Biochemist: The target is a NusG-like N-terminal domain-containing protein from Eubacteriales, possibly just one domain of it.

Target: MWYVLKCQPGKAEEIMESCRKNISGQVLHDVFTFTYDRMKRYEGSWHTETSPMFPDCLFLETKDPAALHRELRPYLACMQADTEDRMLTEVRPEEEAFLRKAGGRNHHLKMSTGYIRNGITHITDGPLVGMERRIRRIDRHKRLASIEMPMPGMEKPVQAGLEITSKN

The starting 80-residue minibinder: SRNLMYAMGYSAKQLAKAIKNGEKNLKVLKKEIKEAKKAGDKEALKEAQALYKKQKEILKDMKKEYPEVKAREAEEAKNN

The predicted pose of the binder on its target:
């Protein structure tokens, strides 16, 4: 089961390392972030860059949610007073299943490829195969897709790399 | 030996507030210990005592780090 912990900007890596150090591995089975490939053009050529898919969010995996909440309670008590949202929220099973499949072992979404025919998007390769219903917008110039990924406390669509090789 | 709170990148002002909130939670946990003893609930007592101990450890670490965070912010302010 996955939980999302919201972090202050730029601090996810430090907090992830601290979680591994300070929380029992029997309670915290894994802590990670999600990344995706995007392509950017500079200095006359295209470059693949890795970007955070969920900026300032950590994912915590546990088989014992009660124990995880208990371990984190003293920390969250120090932080909680100023936020309108809970800092620790459960990832919905549907989103967890998608993210497990799309990100694989490395929690990373490589570039997907596809084509558009008669206004319909078809994904032929990459993590977005079979997930066309979640695609809300495609920016062909930037080689990005906006993906519907409802997460507690996160209202905006997320991005993933998508190259459209042909459009009818 | 840095704790999770320090790793979250708190400013001195935020850390002072986190210390205040942690002290409030110590009072909450002390009440939970008293209630568990009154009810004879050994499981709840064990859990509340463990949480109380952990909260004290976190507070100790934050109070230790606070002057270092404050000094670093003062030095950074000199450098613009």

Where is the site?

Structural biologist: On a mostly helical surface, including the target's R70, R73, P74, Y75, C78 and D82. All structures and binding effects here are computed, not measured. Mutated positions are the binder's, and their contact partners the target's.

Biochemist: Round one is A7K and L51Y. A7 has no stable contact; L51, in the third helix, rests on R70, R73 and P74. Keep or toss?

Structural biologist: Toss; predicted binding worsens. K7 finds no partner, Y51 loses R70, and the binder's E32 loses its salt bridge to R73. The larger ring may disturb those arginines.

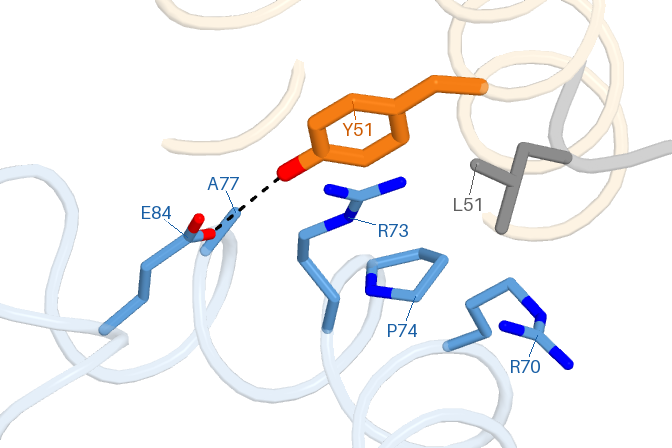
L51Y near the target's R70, R73 and P74, with the old side chain gray, the new orange and target residues blue. The close-ups each come from a single predicted structure, whose polar contacts are dashed; the description keeps to bonds found in a majority of the models.

Biochemist: Next, N21G, N25E and Q55M. N21 touches C78 and A81, N25 touches A77, and N21 and Q55 hydrogen-bond to the backbones of C78 and P74, respectively. Do these help or hurt?

Structural biologist: They help, in the model, giving a new running best. G21 only grazes A77, E25 adds a salt bridge to R73, and M55 lies against P74 and C78. Charge pairing and nonpolar packing may outweigh the lost hydrogen bonds.

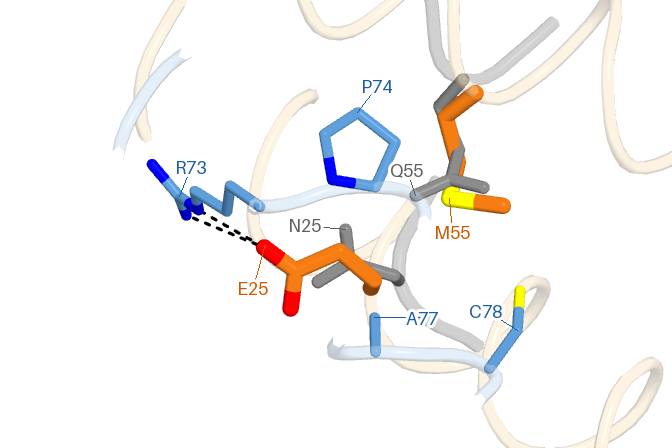
Q55M and N25E beside the target's R73, P74, A77 and C78.

Biochemist: A18 sits on C78, while E25 and E32 pair with R73. How do A18G, E25L and E32Y change affinity?

Structural biologist: They probably lower it sharply; no reliable pose emerges. Both acidic partners of R73 vanish, and glycine can destabilize a helix, so either could contribute.

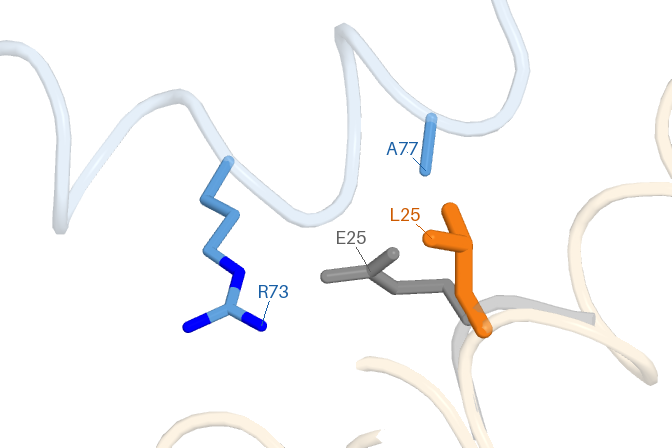
E25L, laid onto the earlier design's pose, near the target's R73 and A77.

Biochemist: M5 lies against C78 and M79, G9 grazes K11, and L29 grazes R73. Would M5Y, G9Y and L29H hurt the binder's grip?

Structural biologist: Yes, predicted binding is far weaker, with no dependable placement. Two new tyrosines might crowd the interface, but no mutation is isolated.

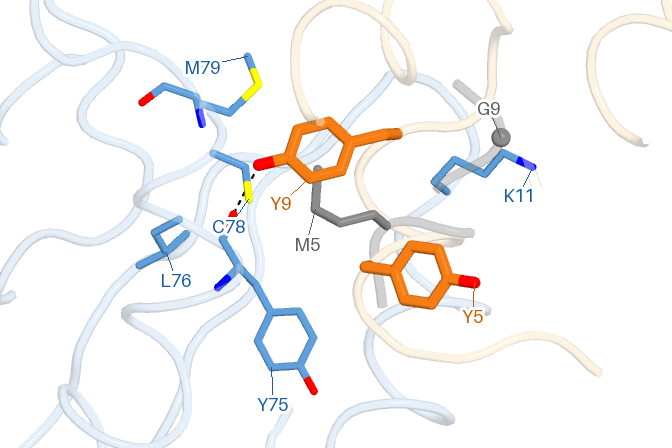
M5Y and G9Y with the target's K11, Y75, C78 and M79.

Biochemist: Q14W, A18R and L29I, all in the second helix. Q14 hydrogen-bonds to Q80, A18 touches C78, and L29 skims R73. Keep or toss?

Structural biologist: Toss; computed binding falls steeply, and the pose is uncertain. Losing a polar contact or putting charge against C78 could be responsible.

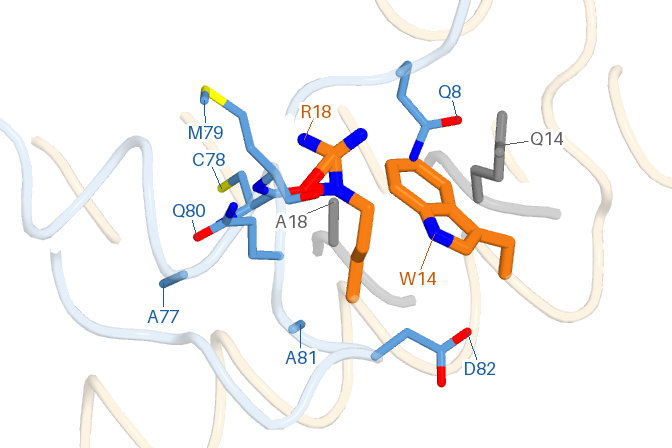
A18R and Q14W near the target's C78, Q80 and D82.

Biochemist: A18 is on C78, and L51 on R73 and P74. Does A18W with L51Y help or hurt?

Structural biologist: It hurts, by prediction. Yet W18 reaches M79 and D82 as well, and Y51 hydrogen-bonds to R73, while the binder's Y10 loses the target's Q8. Both designs with Y51 fare worse, casting suspicion on that ring.

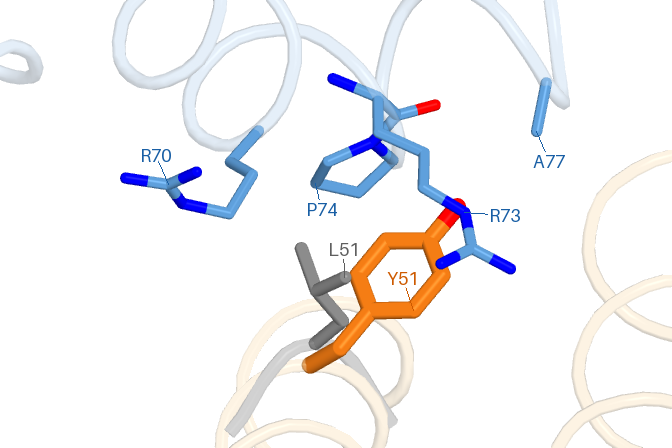
L51Y beside the target's R70, R73, P74 and A77.

Biochemist: M5 touches C78 and M79; K17 just brushes Q80. How do M5I and K17Q change affinity?

Structural biologist: They probably leave it unchanged, so the running best stands. I5 settles on Y75, perhaps trading one hydrophobic contact for another, and Q17 remains peripheral.

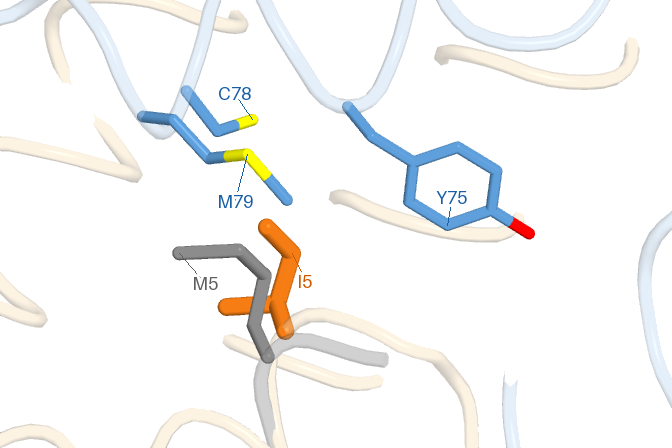
M5I near the target's Y75, C78 and M79.

Biochemist: A7 now grazes K11, E14 and S18, and K17 brushes Q80. Would A7P and K17L weaken the grip?

Structural biologist: No, predicted binding holds steady, and neither is kept. P7 nestles against K11, E14 and I15, while L17 hardly reaches A81. The closer packing brings no evident gain.

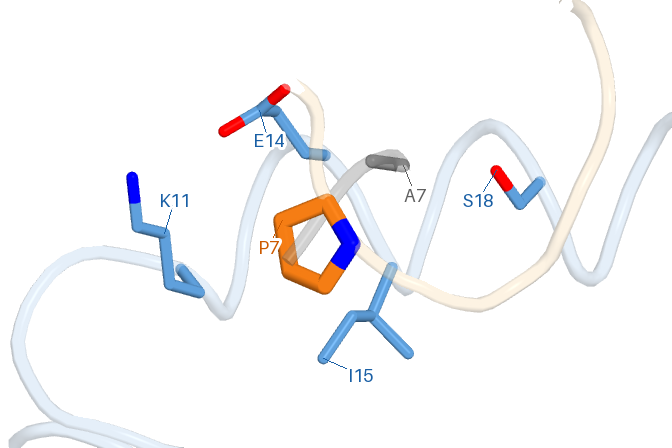
A7P with the target's K11, E14, I15 and S18.

Biochemist: Now A18W with L51V, again replacing the residues on C78 and on R73 and P74. Keep or toss?

Structural biologist: Either; modelled binding is about the same, so the running best stays. W18 covers C78 and M79, and V51 keeps leucine's partners. Only position 51 differs from round six, suggesting that tyrosine was the liability and a smaller aliphatic side chain fits better.

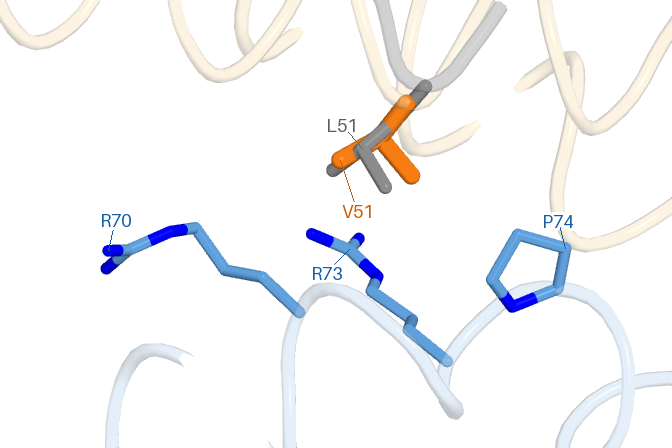
L51V near the target's R70, R73 and P74.

Biochemist: E47 forms a salt bridge with R70, and M62 touches C78. Do E47K and M62L help or hurt?

Structural biologist: Neither, in the prediction, and they are dropped. L62 keeps C78, while K47 puts positive charge beside R70. That salt bridge seems dispensable, perhaps because water screens it.

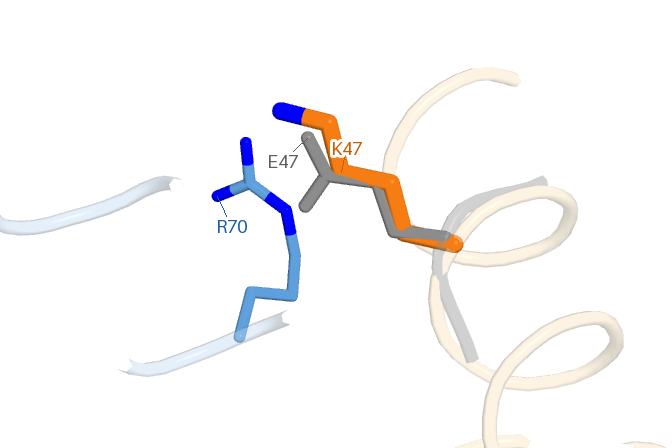
E47K beside the target's R70.

Biochemist: The binder's S1 and R72 make no lasting target contact. How do S1A and R72E change affinity?

Structural biologist: They probably raise it, and both carry forward. Neither new residue engages the target, although the binder's Q14 now packs against D82 and its L29 against R73. Direct contacts don't explain the gain; the effect may be indirect.

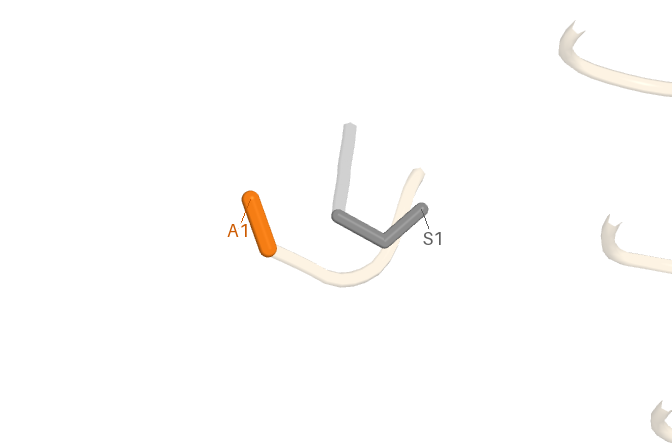
S1A, with no target residue close enough to draw.

Biochemist: Y6 has no steady partner, and M55 sits on P74. Would Y6H and M55L hurt the grip?

Structural biologist: No, they are expected to improve it, making this the running best. H6 lightly touches E14, and L55 stays on P74. Leucine may fit the proline ring more snugly, but the two mutations share the credit.

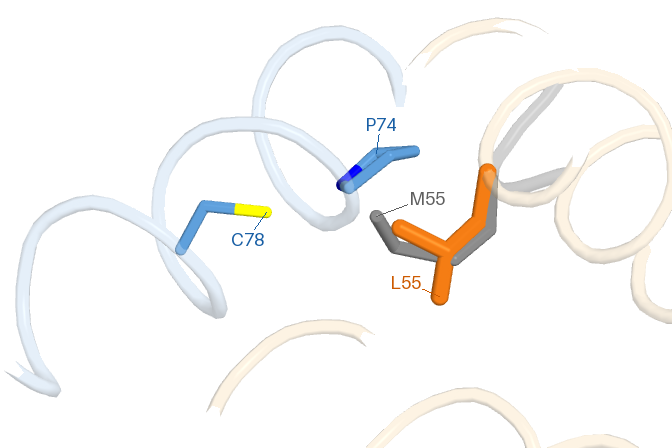
M55L beside the target's P74 and C78.

Biochemist: H6Y, G21N and L55Q restore starting residues. H6 brushes E14, G21 skims A77 and A81, and L55 covers P74. Keep or toss?

Structural biologist: Toss; predicted binding is much worse. N21 touches C78 and Q55 regains its hydrogen bond to P74's backbone, but the binder's L4 loses M79, and its Q14 loses hydrogen bonds to Q8 and D82. The restored side chains may shift how the binder sits.

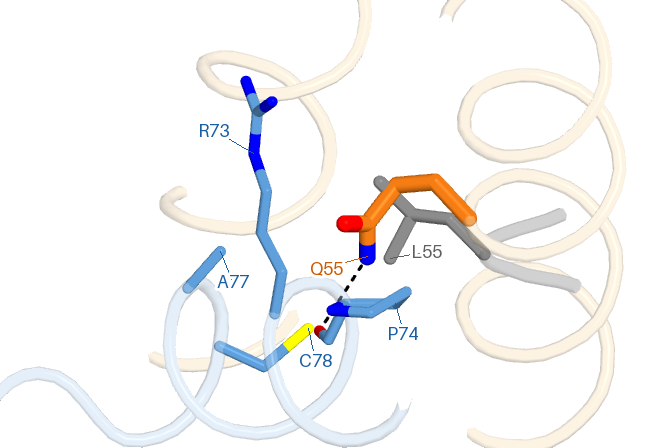
L55Q near the target's R73, P74, A77 and C78.

Biochemist: L29 rests on R73; K54 lies across P74 and Y75, hydrogen-bonding to the latter. Do L29E and K54R help or hurt?

Structural biologist: They hurt badly in the model, leaving no trustworthy pose. Glutamate might crowd the acids already around R73, or arginine's broad head might not fit lysine's place.

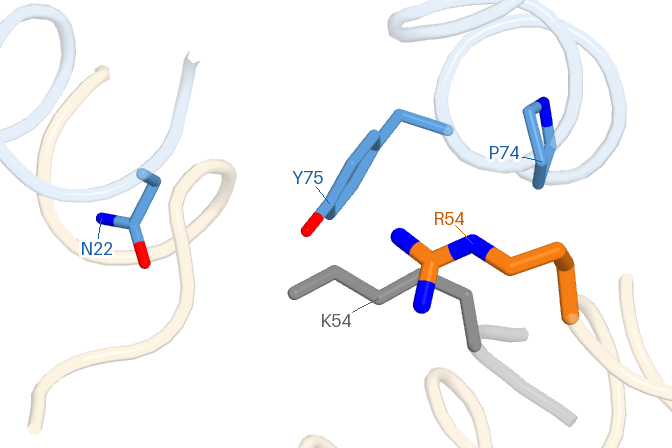
K54R with the target's N22, P74 and Y75.

Biochemist: N3 grazes S18 and N22, and G22 grazes A77 and C78. How do N3F and G22K change affinity?

Structural biologist: They probably lower it greatly; the binder has no convincing placement. Both add bulk, and glycine may be what lets the second helix approach closely.

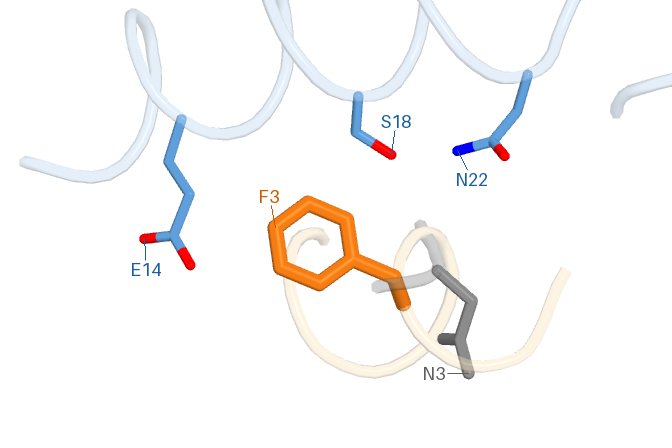
N3F near the target's E14, S18 and N22.

Biochemist: Which design is best overall?

Structural biologist: Round twelve's, carrying S1A, Y6H, N21G, N25E, Q55L and R72E. Its predicted binding is far better than the start's, with a confidently modelled interface.

Final design: ARNLMHAMGYSAKQLAKAIKGGEKELKVLKKEIKEAKKAGDKEALKEAQALYKKLKEILKDMKKEYPEVKAEEAEEAKNN

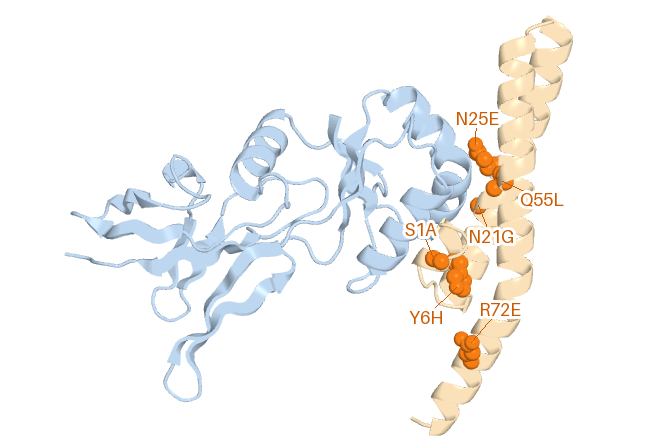
The whole final complex, target pale blue and binder pale orange, with side chains that differ from the start as orange spheres.

Biochemist: So what does this target want?

Structural biologist: The predictions favor nonpolar coverage of its I15, P74, Y75, C78 and M79, supplied by the binder's L4, M5, M8, A18, L55, I58 and M62, with a modest aliphatic residue at 51. Around that, they favor binder glutamates at 25 and 32 for the target's R73, Q14 for its Q8 and D82, and K54 for its Y75. Binder positions 17 and 47 look tolerant.

They argue against tyrosine at 51 and, from combined mutations only, against enlarging glycines 21 and 22, restoring glutamine at 55, replacing L29 or stripping away R73's acidic partners.